The target was a cyclic nucleotide-binding domain-containing protein from the FCB group of bacteria, possibly represented here by a single domain. Its binding site combined helices, strands and an N-terminal loop, with hydrophobic side chains interspersed among charged ones. All structures and binding effects described below were computed, and none was measured.

Target sequence: MFQRLLPRRSLEILKICRPRSFSDREVLFEFGHKSTEMHILLSGALGVNATDGTRIAELFPITSVGEMGVIAGEPRTATVVAHNRASVFDLSKIKLEVLLKKYPDIGFLIYRNVIGLLSERLNNTN

Starting sequence of the 63-residue minibinder: DNFNDFVFFLLLFYPELFRLIKVIHEQLTKDFEKKNGKPATEDDMFEIHDKLVEKVEEIIDSQ

Predicted starting complex, target first:
Amino acid sequence: MFQRLLPRRSLEILKICRPRSFSDREVLFEFGHKSTEMHILLSGALGVNATDGTRIAELFPITSVGEMGVIAGEPRTATVVAHNRASVFDLSKIKLEVLLKKYPDIGFLIYRNVIGLLSERLNNTN
Amino acid sequence: DNFNDFVFFLLLFYPELFRLIKVIHEQLTKDFEKKNGKPATEDDMFEIHDKLVEKVEEIIDSQ
Repeated sequence: MFQRLLPRRSLEILKICRPRSFSDREVLFEFGHKSTEMHILLSGALGVNATDGTRIAELFPITSVGEMGVIAGEPRTATVVAHNRASVFDLSKIKLEVLLKKYPDIGFLIYRNVIGLLSERLNNTN
Repeated sequence: DNFNDFVFFLLLFYPELFRLIKVIHEQLTKDFEKKNGKPATEDDMFEIHDKLVEKVEEIIDSQ
């Protein structure tokens, strides 16, 4: 069971987001690059490509991308490209870390939910 | 598997709040573009975002 942030804490995350838009075929991030931010997709669509250029997923609003690389501190595991004009909120890794120091309850929920998600993945791969 | 990188965010938020945020953001953008007669620039998006935050805060405070 995943717990959600209270609306007031969700507002604190929204406050540190940066609005951005991407044109058709514009790259959000590339495989192997440093993970410095995650994106929240509000409109448009994103394609997720493997290193050989194969399309492995297409993402539609509302969703996020790049969060596990930010949380785990690892390089990007895929290339993500906008389809048509995409509107996103960017969430900086550094700004998120600052916020977690101010509101540790956000960090607790993030890690608890990550543990739950990873546990589901392990069960599904057996 | 790379797909798991894009689901986590939805685990943190109530669906109703995020649908509301999207609707408000779209309306604020439309109002801005109608008033100015041109698409919002990236700098304009920061102004629109500030208004979005104010509106969402008002709604939360009214609860």

The binder met the site through an opening loop and three helices. Each trial was made on the best design so far, termed the reference, and compared with it.

## Trial 1

D5L+Y14F+E42Q was predicted to be roughly affinity-neutral. Binder Leu5 packed against target Met68 and Leu117, Phe14 moved from target Arg4 to Leu5, and Gln42 hydrogen-bonded to the target's Pro19 backbone. Binder Leu12, however, lost target Ile110, so gains and losses may have cancelled.

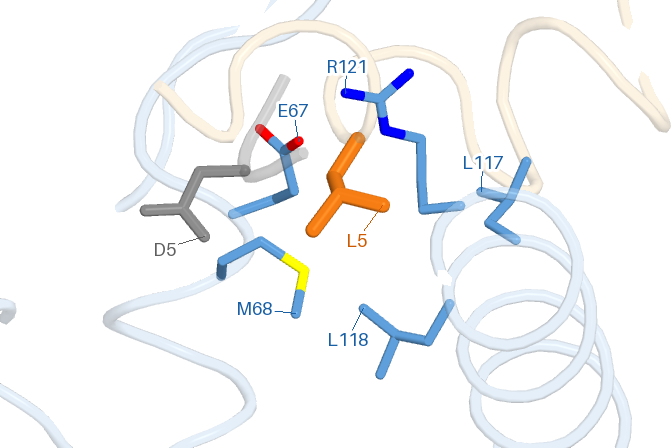
D5L near target Met68, Leu117 and Arg121, with the old binder superposed on the new pose (old side chain gray, new orange, target residues blue). These views use one predicted model apiece and draw its polar contacts as dashes; the text goes by what most predictions agree on, which may be fewer bonds.

## Trial 2

The N4F change was predicted to hurt binding. Asn4, in the binder's opening loop, had only grazed target Glu67 and Met68, and phenylalanine found no stable partner. The contacts offered little explanation for the decline.

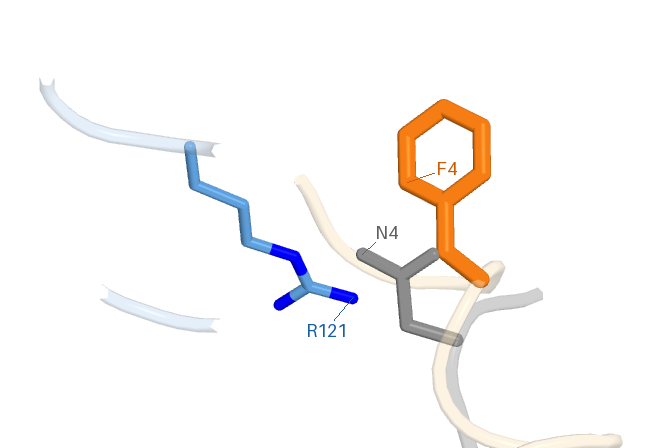
N4F with target Arg121.

## Trial 3

The binder was changed by F6Y+F18Y+D61P, and the predicted consequence was impairment. Its Phe6 had packed against target Leu59 and Val65 amid several backbone hydrogen bonds, all of which tyrosine lost. Binder Tyr18 kept only target Ile62, and Pro61 gave up the salt bridge to target Arg8. Hydroxyl groups may have suited these hydrophobic surfaces poorly, but no edit was isolated.

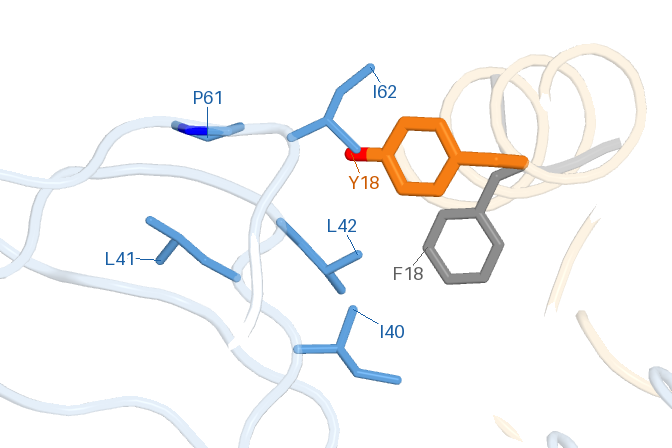
F18Y beside target Ile40, Leu42 and Ile62.

## Trial 4

Carrying L12A, the binder was predicted to bind worse than the reference. Leu12, in its first helix, had packed against target Leu5, Leu109 and Ile110 and hydrogen-bonded to the Leu5 backbone. Alanine retained only the Leu5 packing and the pose shifted, suggesting that a longer hydrophobic side chain held this helix in place.

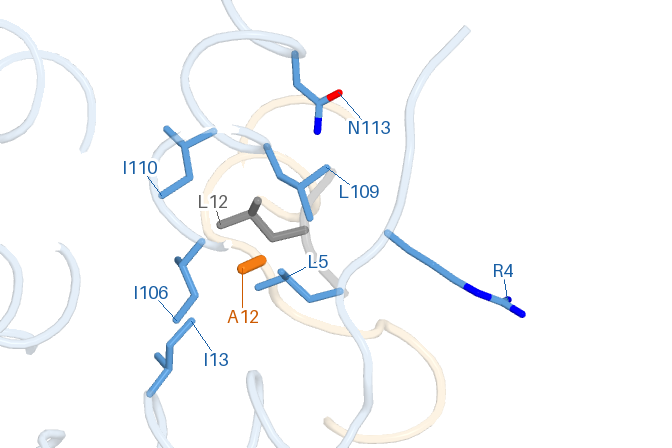
L12A among target Leu5, Leu109 and Ile110.

## Trial 5

When I60W was introduced, predicted binding weakened sharply. Ile60, late in the binder's third helix, had rested against target Pro7 and Leu11. The variant could not be placed reliably on the target, so excess bulk remained only a plausible cause.

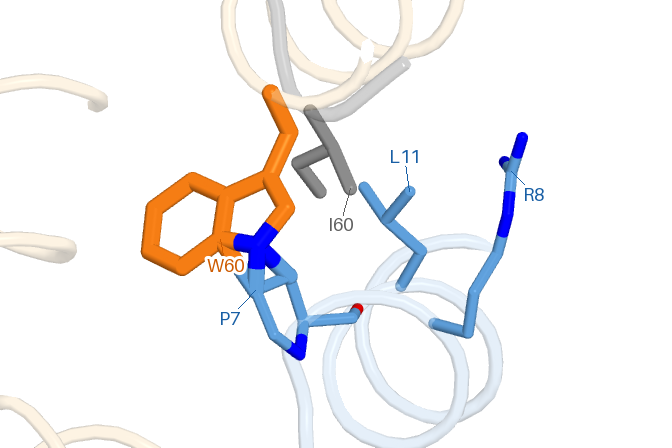
I60W near target Pro7, Arg8 and Leu11.

## Trial 6

E57V fell far below the reference in predicted binding. Valine preserved this third-helix position's packing against target Leu11 but could not form the salt bridge to target Arg8. The lost charge probably mattered, as might valine's weaker tendency to form helices.

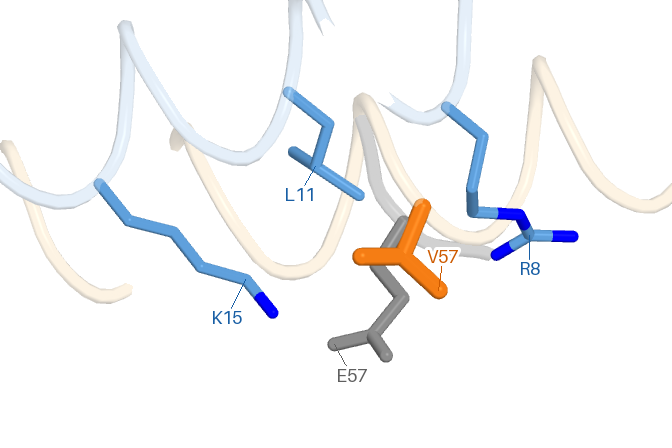
E57V with target Arg8, Leu11 and Lys15.

## Trial 7

F13H+F46Y+D61E was predicted to be affinity-reducing. Binder Tyr46 and Glu61 preserved their predecessors' contacts. His13, just beyond the binder's first helix, lost phenylalanine's packing against target Ser10 and Ile13 and its backbone hydrogen bond to target Arg4, and the pose shifted. The more polar ring was thus the likeliest cause, though not a proven one.

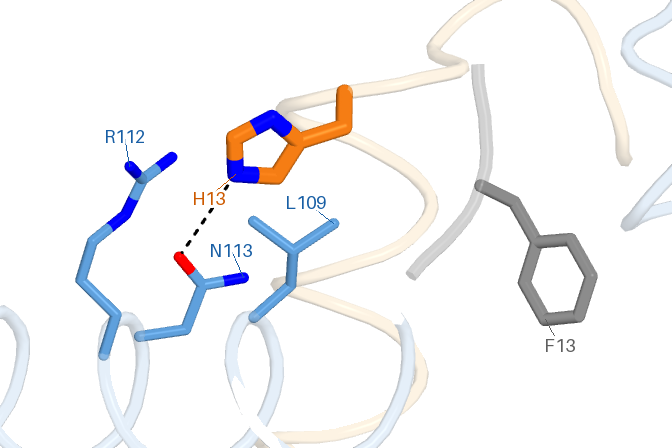
F13H near target Leu109, Arg112 and Asn113, with the old binder superposed on the new pose.

## Trial 8

The I21M+E42R+F46K change was predicted to hurt binding severely, and it yielded no trustworthy pose. Binder Ile21 had packed against target Leu14, while Glu42 and Phe46 lay beside target Arg20 and Arg18, respectively. Two new positive charges may have been repelled there, although the methionine could also have contributed.

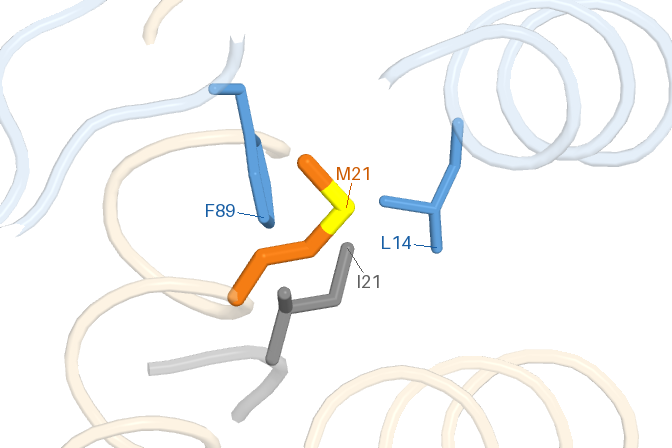
I21M beside target Leu14 and Phe89.

## Trial 9

The binder was changed by V7G, and the predicted consequence was a large enhancement. Valine, at the end of the opening loop, had scarcely reached target Ser64 and Glu67. Glycine's backbone hydrogen-bonded to both, including the Ser64 main chain. Binder Phe6 also gained target Val48, and Phe9 gained packing and a backbone hydrogen bond with target Glu67. Removing the side chain apparently let the loop settle closer, and this design became the reference.

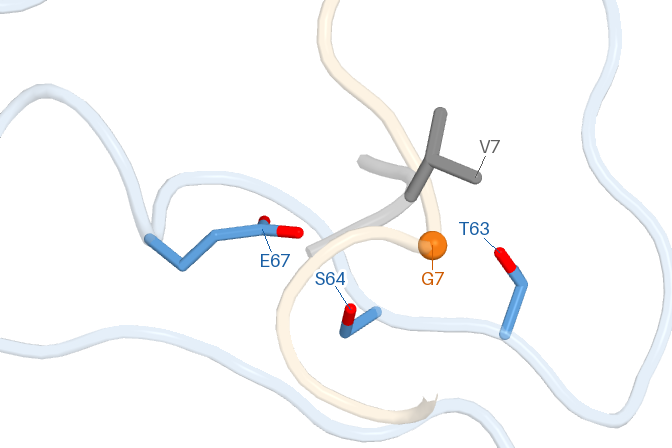
V7G against target Thr63, Ser64 and Glu67.

## Trial 10

Carrying F13A, the binder was predicted to bind far worse than the reference. Alanine lost the contacts with target Arg4, Ser10 and Ile13, while binder Phe8 and Phe9 lost their backbone hydrogen bonds to target Glu67. The ring therefore seemed to support the seating of the adjoining helix.

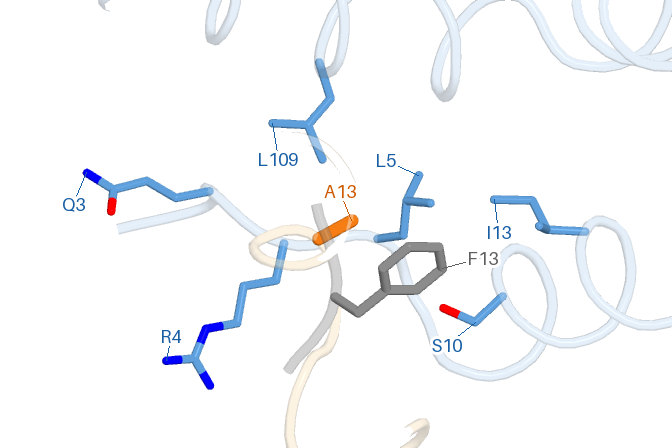
F13A near target Arg4, Ser10, Ile13 and Leu109.

## Trial 11

When L17E was introduced, predicted binding weakened. Leucine, in the binder's second helix, had only brushed target Ser10. Glutamate hydrogen-bonded to that serine, formed a salt bridge with target Arg9 and packed against Pro7. Yet the pose shifted, costing binder Gly7 a hydrogen bond to target Ser64 and binder Asp5 its salt bridge to target Arg121. These losses apparently outweighed the gains.

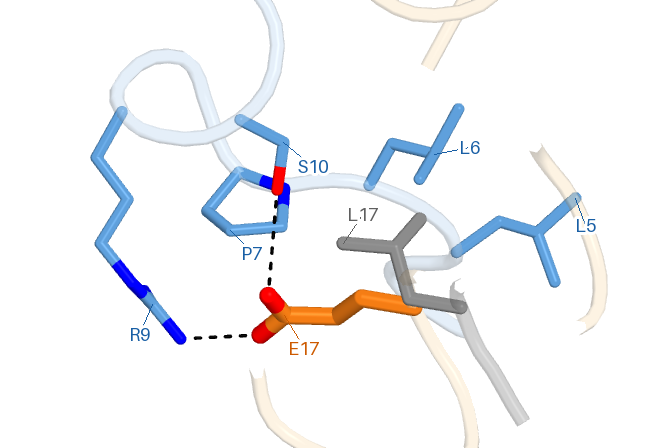
L17E with target Pro7, Arg9 and Ser10.

## Trial 12

L11Q+F18Y+H49N underperformed the reference by a wide predicted margin. Binder Gln11 still touched target Phe2, but Tyr18 again kept only target Ile62, losing Ile40 and Phe89. In the binder's third helix, His49 had packed against target Leu14, Cys17, Pro19 and Phe89 and donated hydrogen bonds to the backbone. The smaller asparagine retained only the Pro19 packing and the bond to Cys17. Either set of losses could have been responsible.

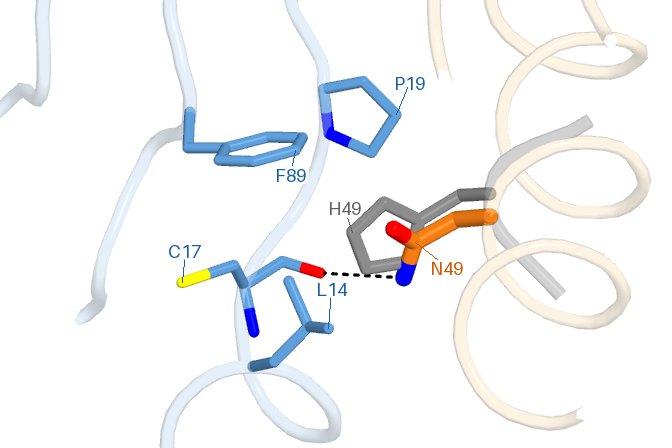
H49N among target Leu14, Cys17, Pro19 and Phe89.

## Trial 13

P39R was predicted to be about affinity-neutral. This binder loop position had made no lasting contact. Arginine brought a like charge near target Arg85, seemingly too peripherally to matter.

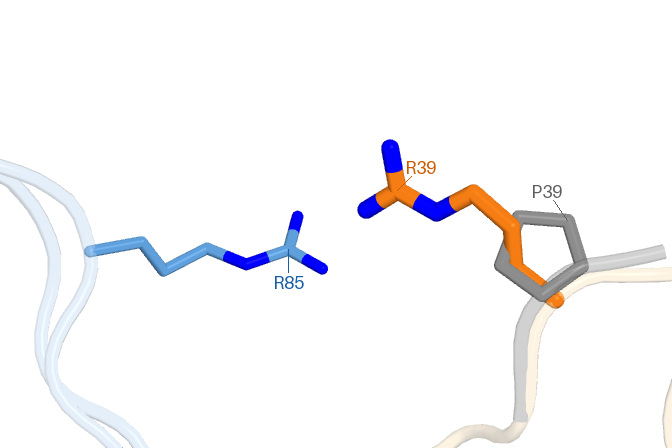
P39R near target Arg85.

## Trial 14

The F13M+E57L+I60V change was predicted to hurt binding greatly. Binder Met13 kept hydrophobic packing but lost the backbone hydrogen bond to target Arg4. Binder Leu57 lost the salt bridge to target Arg8, and the shorter Val60 reached only target Pro7. Since leucine favors helices, lost charge was the simpler explanation shared with E57V, although the accompanying edits clouded the comparison.

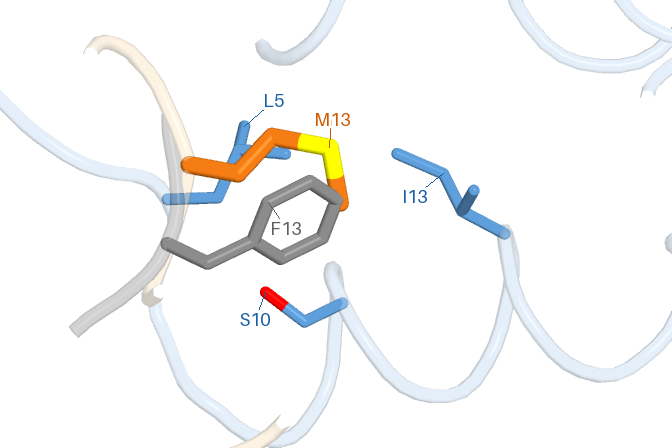
F13M beside target Leu5, Ser10 and Ile13.

## Trial 15

The binder was changed by D5E, with essentially no net effect on predicted binding. The longer acid traded target Met68 and the Arg121 salt bridge for packing against target Leu117. Binder Phe3 gained contact with target Arg121, perhaps compensating.

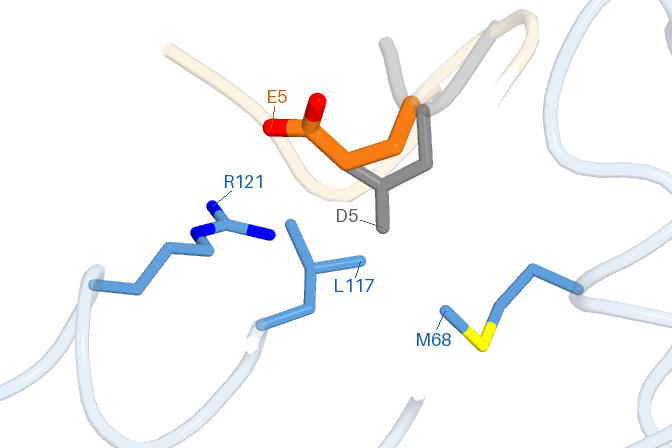
D5E near target Met68, Leu117 and Arg121.

## Trial 16

Carrying F3I+F9Q+D61W, the binder was predicted to bind far worse than the reference. Its Phe9 had packed against target Ile13, Met38, Glu67 and Leu91, whereas glutamine only hydrogen-bonded to the target's Ile62 backbone. Binder Ile3 moved from target Thr77 to Met68, Trp61 replaced the salt bridge to target Arg8 with packing, and the pose shifted. Vacating the largely hydrophobic pocket plausibly contributed.

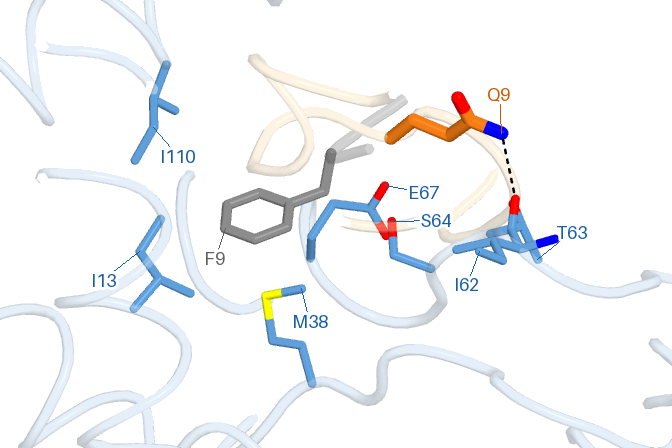
F9Q among target Ile13, Met38, Ile62 and Glu67.

## Trial 17

When F9Y was introduced, predicted binding weakened. Tyrosine left the same pocket for target Ile40, Ile62 and Thr63. The pose shifted, and binder Gly7 lost its main-chain pairing with target Ser64. Together with glutamine, this suggested that the pocket accommodated polar groups poorly.

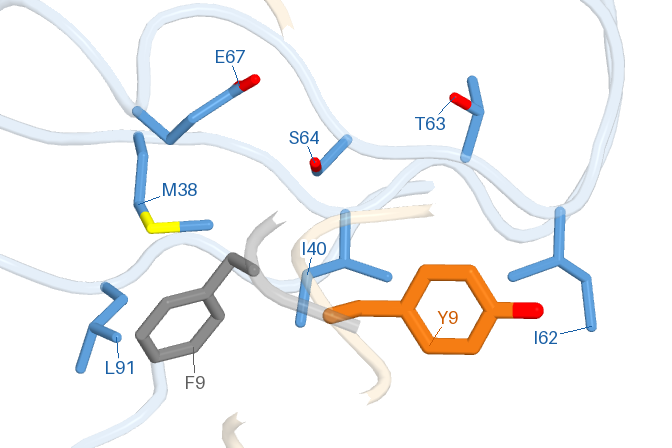
F9Y near target Met38, Ile40, Ile62 and Leu91.

## Trial 18

D1N+A40P+F46L outperformed the reference in predicted binding and replaced it. Neither Asn1 nor Pro40, both in binder loops, held a target contact. Binder Leu46 kept target Pro19 but released Arg18, which formed a salt bridge with binder Glu42. Binder Leu11 also gained a backbone hydrogen bond to target Arg4. The smaller leucine may have freed Arg18, and proline may have stiffened its loop, but credit could not be assigned.

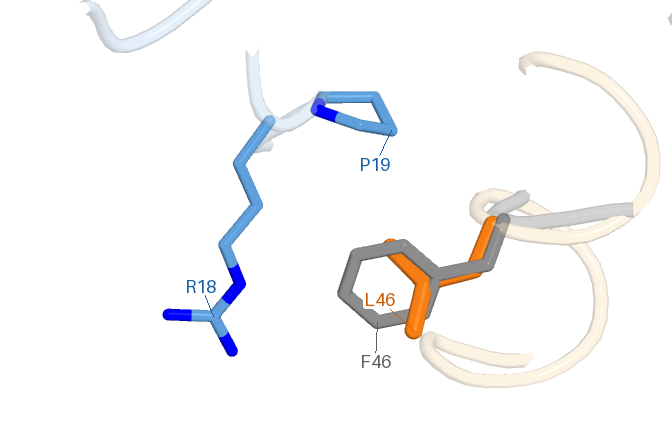
F46L with target Arg18 and Pro19.

## Trial 19

F8I+L10M+L46G was predicted to be roughly affinity-neutral and was not retained. In the binder's first helix, Ile8 lost target Ile71 and Val114 but kept its backbone hydrogen bond to Glu67, while Met10 lost only target Ile62. Binder Gly46 had little contact with target Pro19. New contacts from binder Phe9 to target Ile40 and Ser64 may have offset these losses.

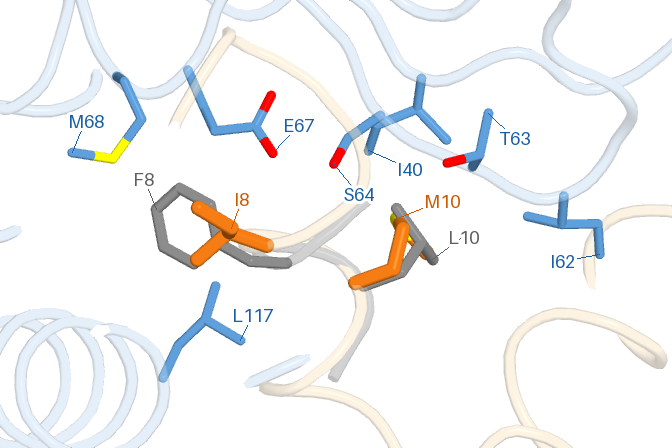
F8I and L10M near target Ile40, Ser64, Glu67 and Leu117.

## The final design

The best design carried D1N+V7G+A40P+F46L. It was predicted to bind far better than the starting design, with a confidently modelled interface.

Final sequence: NNFNDFGFFLLLFYPELFRLIKVIHEQLTKDFEKKNGKPPTEDDMLEIHDKLVEKVEEIIDSQ

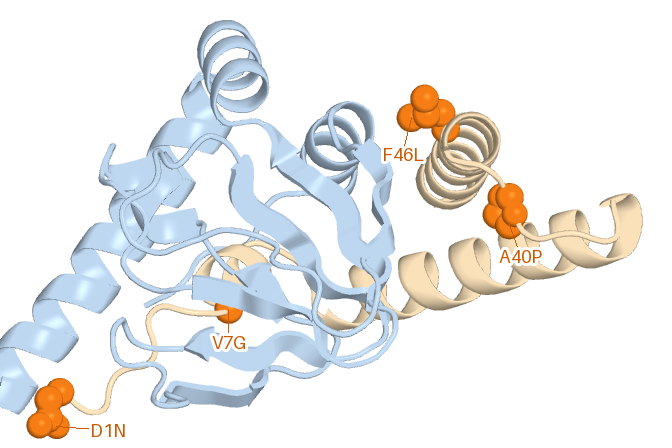
The final complex, with the target pale blue, the binder pale orange and side chains differing from the start as orange spheres.

## What the target wanted from a binder

The predictions favored a backbone fitted closely against target Ser64 and Glu67, with glycine at binder position 7. Around it, they favored hydrophobic binder side chains: Phe9 in the pocket by target Met38 and Leu91, Leu12 against target Leu109 and Ile110, and Phe13 against target Ser10 and Ile13. Binder Phe6, Phe18 and His49 also appeared worth keeping, although they were changed only in combinations.

Along the binder's third helix, the predictions favored isoleucine at 60 and glutamate at 57, though the latter's salt bridge to target Arg8 was absent from the final model. Binder Asp61 and Glu42 paired with target Arg8 and Arg18, respectively. Binder positions 5 and 39 tolerated the changes tried, as did 8, 10 and 46 when changed together.

The predictions argued against polar groups at binder position 9, alanine at 12 or 13, tryptophan at 60, phenylalanine at 4 and, less certainly, positive charge near target Arg18 and Arg20. They also disfavored new contacts, such as those of binder Glu17, that came at the cost of the established pose.